The starting design was an 85-residue helical minibinder directed against a bacterial DUF427 domain-containing protein. The effect of every edit was judged from predicted structures, so all contacts and outcomes here are computed rather than measured.

Target sequence: MQAVFNGTVIAESDDIVMVDGNPYFPRASMHADYFRDSSHTTVCGWKGTARYWDVVVGDQVISNAVWSYESPKPEAEQIRERFAFYRGKGVELS

Starting binder sequence: QDFETLADELIEVLKRAIEKEDQDPDVLQMMEMLLEFLEKMRKKGKPDPGAVEKLRILEKLLERSGGEEEVLEKIRKMLRFFSSQ

Predicted starting complex, target first:
Amino acid sequence: MQAVFNGTVIAESDDIVMVDGNPYFPRASMHADYFRDSSHTTVCGWKGTARYWDVVVGDQVISNAVWSYESPKPEAEQIRERFAFYRGKGVELS
Amino acid sequence: QDFETLADELIEVLKRAIEKEDQDPDVLQMMEMLLEFLEKMRKKGKPDPGAVEKLRILEKLLERSGGEEEVLEKIRKMLRFFSSQ
Repeated sequence: MQAVFNGTVIAESDDIVMVDGNPYFPRASMHADYFRDSSHTTVCGWKGTARYWDVVVGDQVISNAVWSYESPKPEAEQIRERFAFYRGKGVELS
Repeated sequence: QDFETLADELIEVLKRAIEKEDQDPDVLQMMEMLLEFLEKMRKKGKPDPGAVEKLRILEKLLERSGGEEEVLEKIRKMLRFFSSQ
């Protein structure tokens, strides 16, 4: 599976974990130069706290377009250190 | 209750729910995807059973995460509509 923004492949992996219709990419598959830390977080009762990143490609920025659970609760262990994308903010998955 | 009323009610509660802060991003993404599907279906003016998969996914997400009880209620009404067809 590839994540593409403005014609640039920003992540690519055959090792995808699906959580309720949302694909989660491994950390190693994320092309680090295209991601910038965000201070945004959210809390899910069974997954834990999601941290967020912006997608940055050239001058184009999508704020809070990526999230990950770095310290997931036990029921979400399978997505530890995996990353999901907001679709429809310009990131396309294929 | 008819399809148009059920669809309009669910669209309304989804729009309000999507605007809330501090949401679970998996839930938010599925709500946005369902809203887009429902708006297209409503514009066509007839039920599309392709909604059932999205409705069931979001139902399970909300049951597990808690919250959004109004959205969950309207999802269940729409699922009952499709099961009666």

The binder met the target mainly through helix 2 and the preceding loop. Its Asp24 and Asp26 formed salt bridges with target Lys47, Asp26 also hydrogen-bonded to target Asn22 and Tyr24, and Pro25 rested against target Tyr52, Trp67 and Tyr86. Further along the helix, Leu28, Gln29 and Met33 met the target loop bearing Tyr86 and Arg87. From helix 3, Leu61 touched target Asp20 and Arg64 touched target Trp46. All edits below are in the binder, and each step was compared with the baseline, the best design up to that point.

## Step 1

The pair p.Gln29Tyr and p.Arg64Leu scored far below the baseline and was dropped. Gln29 had hydrogen-bonded to target Asn22 and the backbone of Phe85 and Arg87, while Arg64 had lain against target Trp46. The variant could not be placed reliably. A rigid aromatic ring may fit poorly at position 29, but the edits were not separated.

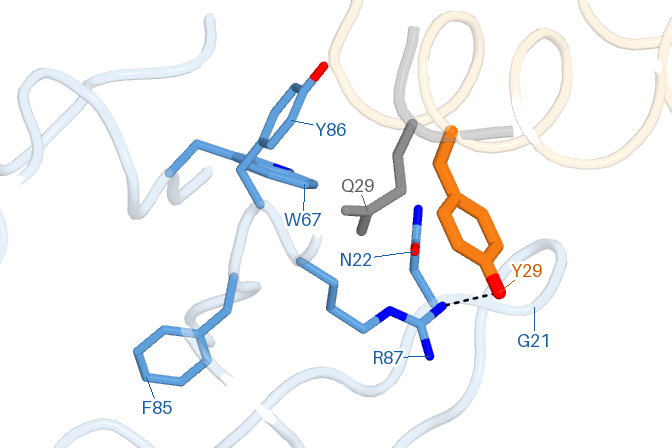
The p.Gln29Tyr edit near target Asn22, Phe85 and Arg87, with the old side chain gray, the new one orange and target residues blue. Each close-up shows one of several predicted models, with close polar atoms joined by dashes; some don't hold up in repeat predictions, and the text doesn't count them.

## Step 2

With p.Gln23Glu, p.Leu28Ile, p.Gln29Val and p.Arg64Glu, predicted binding was weaker, and the baseline stood. Again no dependable pose emerged. Valine cannot make the side-chain hydrogen bonds of Gln29, and β-branched residues at 28 and 29 could destabilize the helix, though the charge changes may also have mattered.

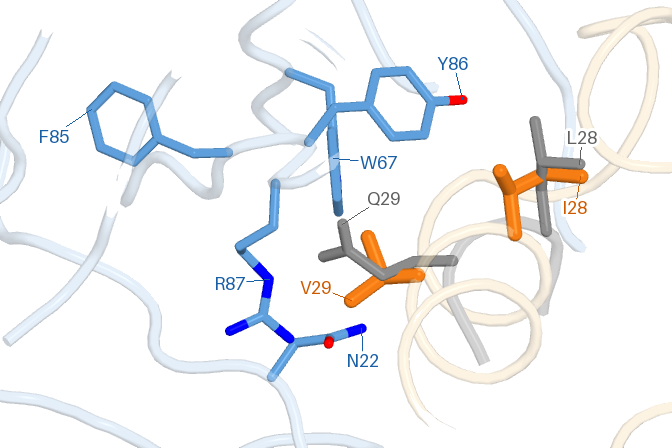
The p.Gln29Val and p.Leu28Ile edits near target Asn22, Tyr86 and Arg87.

## Step 3

The calculation favored p.Leu28Gly with p.Leu61Ala, and both were carried forward. Position 28 gave up its packing on target Tyr86, whereas Ala61 still reached target Asp20. Binder Asp26 gained contacts with target Trp67 and Asp20, despite sharing the latter's charge. Removing bulk may have let the binder settle closer.

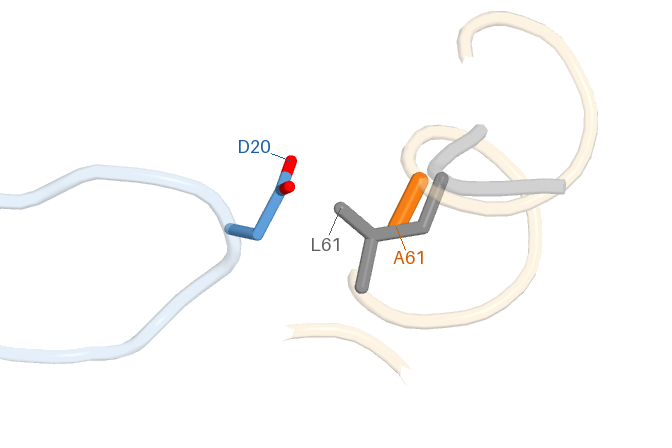
The p.Leu61Ala edit beside target Asp20.

## Step 4

The variant carrying p.Gln29Met and p.Met33Gln came out behind in the prediction and was discarded. Met29 still packed on target Asn22, Tyr86 and Arg87, but lost the hydrogen bonds to the target backbone. Gln33 only grazed target Arg87, against which methionine had packed. Either loss could have contributed.

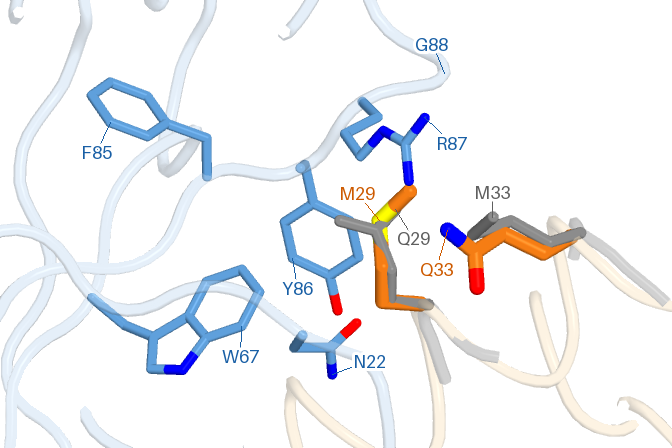
The p.Gln29Met and p.Met33Gln edits near target Asn22, Tyr86 and Arg87.

## Step 5

The modelled interface improved greatly with p.Glu21Pro and p.Gln29Ser, which entered the baseline. Ser29 hydrogen-bonded to target Asn22, kept the bond to the Arg87 backbone while losing that to Phe85, and now touched Trp67. Binder Met30 also reached target Asn22. Serine plausibly supplied a polar group in less space, while Pro21, lightly touching target His40 and Thr42, may have stiffened the binder loop.

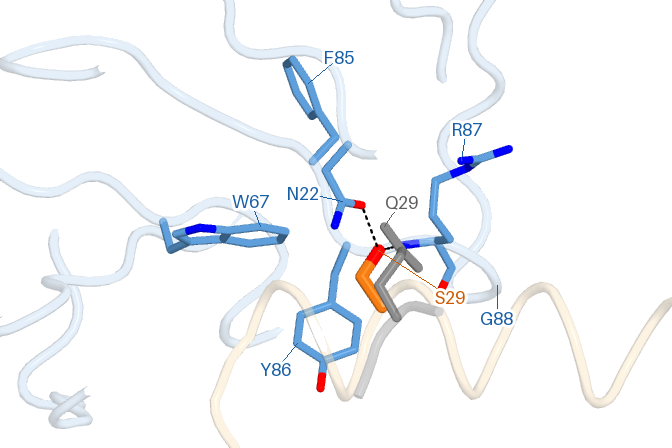
The p.Gln29Ser edit among target Asn22, Trp67, Tyr86 and Arg87.

## Step 6

Together, p.Gln23Ile, p.Ser65Ala and p.Glu69Pro scored above the baseline and were retained. Ile23 added a glancing contact with target Tyr86, Ala65 brushed target Trp46 as serine had, and position 69 stayed off the interface. Some packing was lost, including that of binder Pro25 on target Tyr86, so the contacts did not explain the gain.

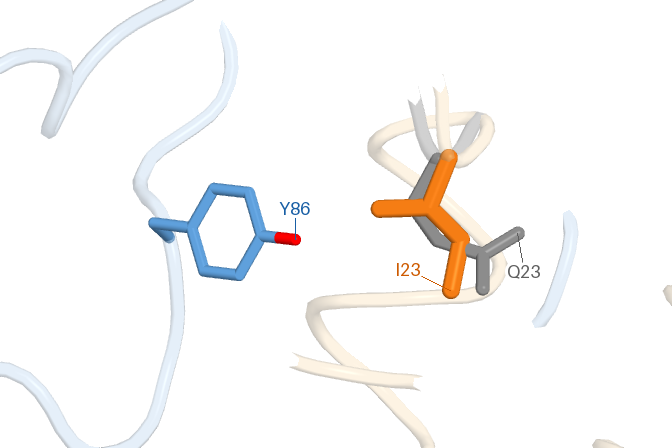
The p.Gln23Ile edit near target Tyr86.

## Step 7

Combining p.Asp22Glu, p.Asp26Glu, p.Met33Val and p.Ala61Asp made predicted binding much weaker, and the set was rejected. The binder's placement became uncertain. Glu26 preserved the charge but may have been too long for the bonds Asp26 had made to target Asn22, Tyr24 and Lys47. Asp61 would also have put a carboxylate beside target Asp20.

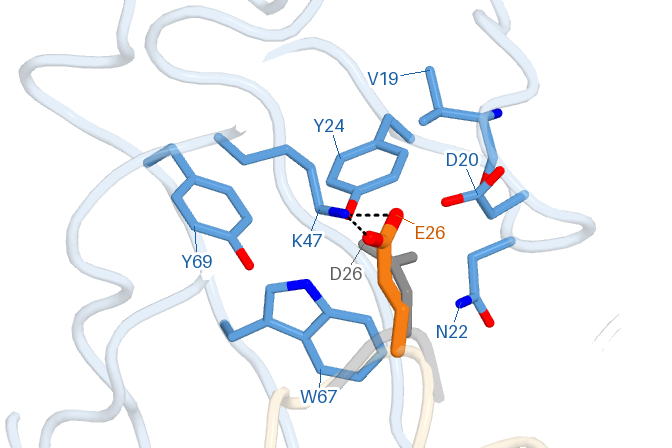
The p.Asp26Glu edit among target Asp20, Asn22, Tyr24 and Lys47.

## Step 8

The edits p.Met30Gln, p.Met31Ala, p.Met33Val and p.Arg56Gln came out ahead in the prediction and formed the new baseline. Gln30 kept methionine's packing on target Gly21 and Asn22 and added hydrogen bonds to the Gly21 backbone and to Asn22. Val33 still packed on target Arg87, now joined by binder Glu32, while positions 31 and 56 lay off the interface. No edit could be credited alone, but valine at 33 was evidently tolerated here.

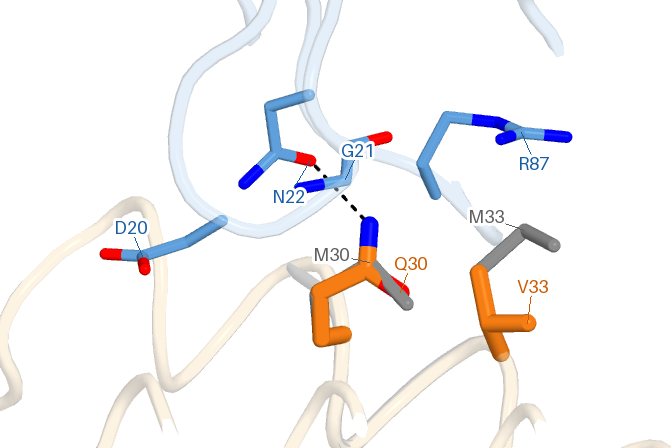
The p.Met30Gln and p.Met33Val edits near target Gly21, Asn22 and Arg87.

## Step 9

The prediction was essentially unchanged by p.Asp22Lys and p.Ile57Thr, so neither was kept. Before and after, binder position 22 only skimmed target Thr42, and position 57 skimmed target Asp20 and Gly21. Such marginal contacts apparently accommodated a charge reversal and a more polar side chain.

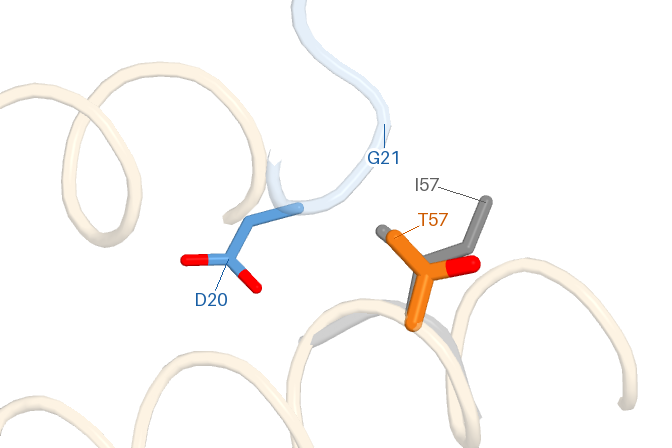
The p.Ile57Thr edit near target Asp20 and Gly21.

## Step 10

A variant with p.Gln30Met and p.Ala51Val scored level with the baseline, which remained in place. Met30 packed on target Gly21 and Asn22 without glutamine's hydrogen bonds, and Val51 made no lasting contact. This suggested that those bonds were not the main source of the gain in step 8.

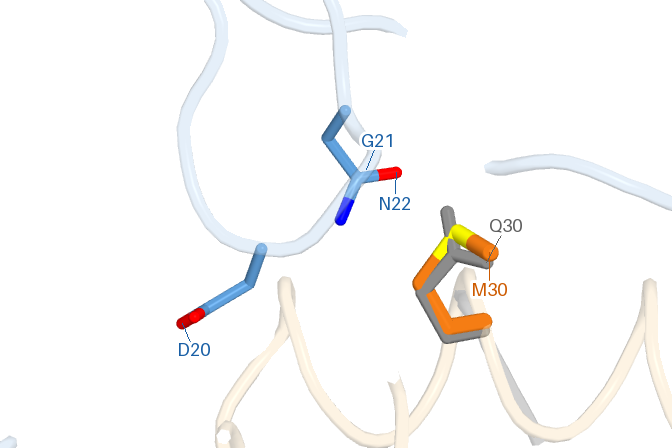
The p.Gln30Met edit beside target Gly21 and Asn22.

## Step 11

The calculation was indifferent to p.Leu34Val with p.Glu73Arg, and they were not adopted. Neither position, in helices 2 and 4 respectively, engaged the target before or after, consistent with the flat result.

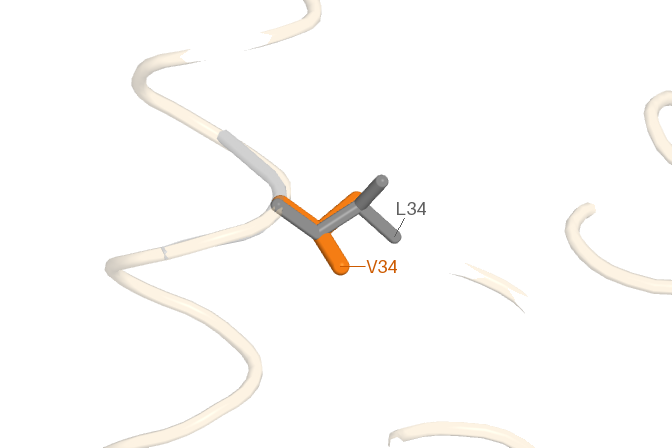
The p.Leu34Val edit, with no target residue close enough to be drawn.

## Step 12

The modelled interface deteriorated sharply with p.Asp26Phe, p.Glu32Arg, p.Lys60Met and p.Ala61His, and all were discarded. No credible pose remained. Phenylalanine could supply neither the salt bridge nor the side-chain hydrogen bonds of Asp26. Arg32 would have faced the like-charged target Arg87, and His61 added bulk near target Asp20, leaving several possible causes.

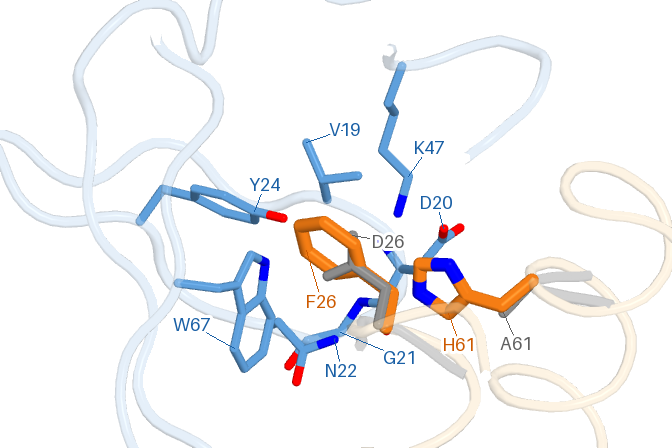
The p.Asp26Phe and p.Ala61His edits, with the variant laid onto the earlier design's pose, near target Asp20, Asn22, Tyr24 and Lys47.

## Step 13

Predicted binding held steady with p.Glu53Pro, p.Ile57Thr and p.Ser84Ala, leaving the baseline as it was. Positions 53 and 84 had no persistent target contact, and Thr57, like isoleucine, only brushed target Asp20 and Gly21.

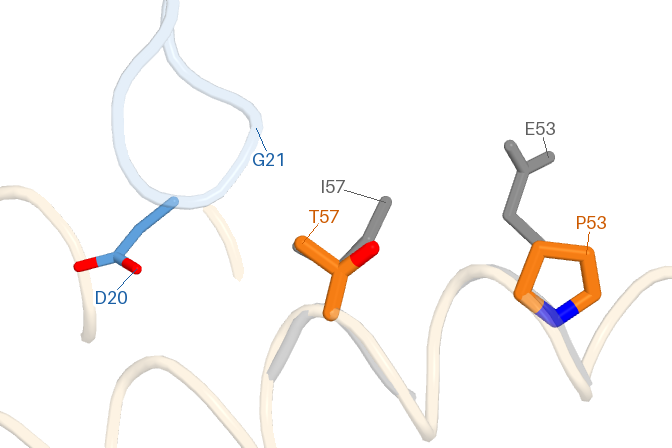
The p.Ile57Thr and p.Glu53Pro edits, shown with target Asp20 and Gly21.

## Step 14

The calculation disfavored p.Val33Tyr with p.Ile57Tyr, and the pair was dropped. Tyr33 added a hydrogen bond to target Arg87, and Tyr57 packed more fully on target Asp20 and Gly21. However, binder Asp26 lost its packing on target Asp20, and binder Gln30 its packing on target Gly21. The rings may have gained their contacts by displacing helix 2.

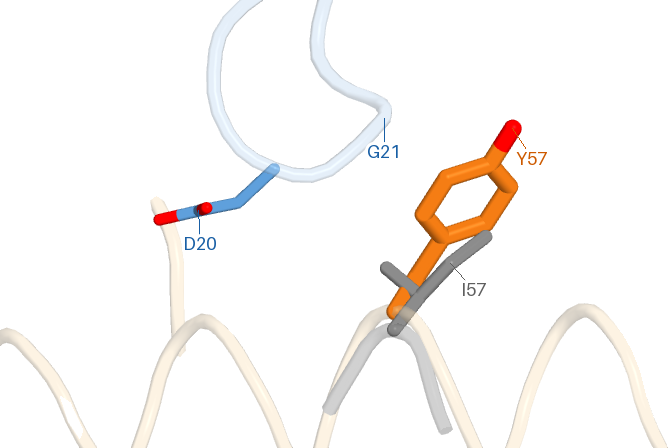
The p.Ile57Tyr edit beside target Asp20 and Gly21.

## Step 15

With p.Gln30Met and p.Glu68Gln, the design came out neither ahead nor behind in the prediction and was not kept. Met30 again preserved packing on target Gly21 and Asn22 without hydrogen bonds, while loop position 68 stayed clear of the target. This reinforced the reading of step 10.

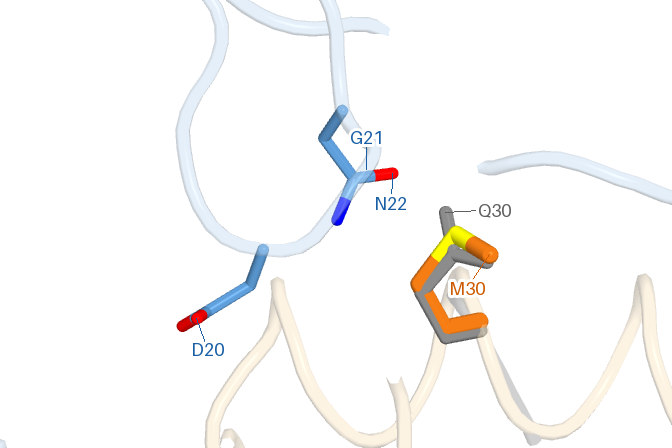
The p.Gln30Met edit near target Asp20, Gly21 and Asn22.

## Step 16

The combination p.Asp22Lys, p.Glu53Pro and p.Ile57Thr scored on a par with the baseline and was set aside. Lys22 now hydrogen-bonded to the backbone of target Thr41, while Pro53 and Thr57 behaved as before. An exposed bond at the rim may add little because water competes for it.

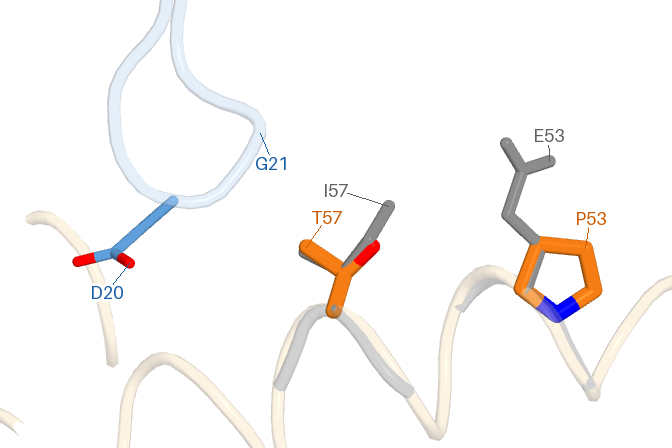
The p.Ile57Thr and p.Glu53Pro edits in the vicinity of target Asp20 and Gly21.

## Step 17

Introducing p.Gly28Leu and p.Ala61Asn put the design far behind in the prediction, and the baseline stood. Leu28 regained packing on target Tyr86, and Asn61 hydrogen-bonded to target Asn22 and the Asp20 backbone. Yet binder Asp26 lost its backbone hydrogen bond to target Asn22 and its packing on Asp20. As in step 3, the smaller pair was preferred, possibly because it let Asp26 sit closer.

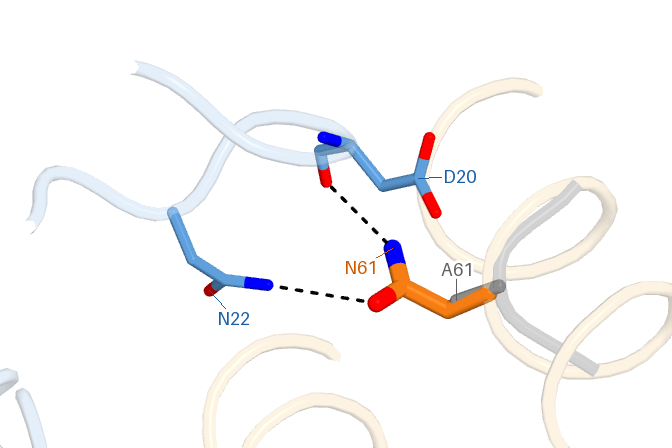
The p.Ala61Asn edit beside target Asp20 and Asn22.

## Step 18

The modelled interface was about as good with p.Leu14Ile, p.Lys15Glu and p.Asp22Lys, and they were not carried forward. The helix 1 positions did not engage the target, and Lys22 again bonded to the backbone of target Thr41 without evident benefit.

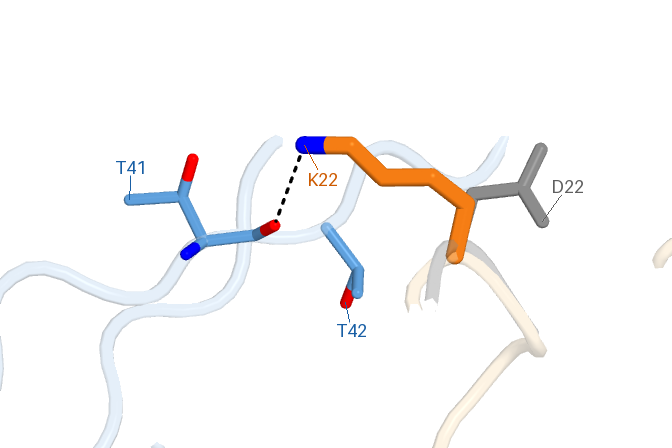
The p.Asp22Lys edit near target Thr41 and Thr42.

## Final design and target preferences

The best design was that of step 8, which accumulated the edits of steps 3, 5, 6 and 8. It scored far above the starting design, and its interface was predicted with confidence.

Final binder sequence: QDFETLADELIEVLKRAIEKPDIDPDVGSQAEVLLEFLEKMRKKGKPDPGAVEKLQILEKALERAGGEPEVLEKIRKMLRFFSSQ

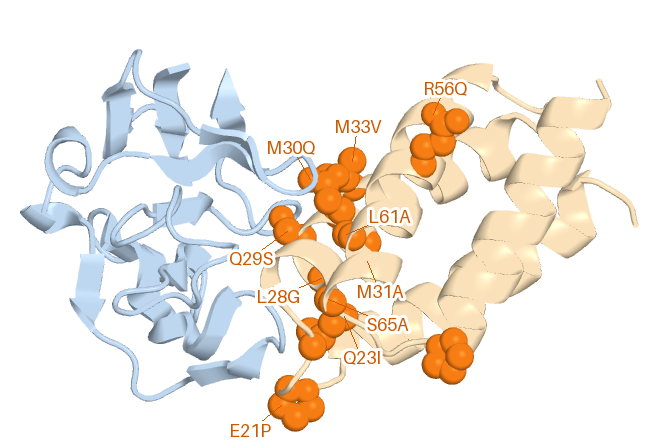
The final complex, with the target pale blue, the binder pale orange and side chains that differ from the start as orange spheres.

The predictions favored a compact polar center on the binder. Asp26 bonded to target Asn22, Tyr24 and Lys47, supported by Asp24 pairing with Lys47 and Pro25 lying against target Tyr52 and Trp67. Position 29 did best as a small hydrogen-bonding serine linking target Asn22 and the Arg87 backbone. Position 30 accepted glutamine or methionine over target Gly21 and Asn22, while Glu32 and a modest Val33 packed on target Arg87. Small residues were favored jointly at 28 and 61, and Arg64 paired with target Asp20 while resting on Trp46.

The calculation disfavored variants that replaced Asp26 or Arg64, put tyrosine, valine or methionine at 29, enlarged Ala61, or placed tyrosines at both 33 and 57. Because edits always came in groups, these preferences remain inferences. Overall, the predictions favored keeping the contacts around Asp26 intact over adding new ones with bulkier neighbors or at the rim.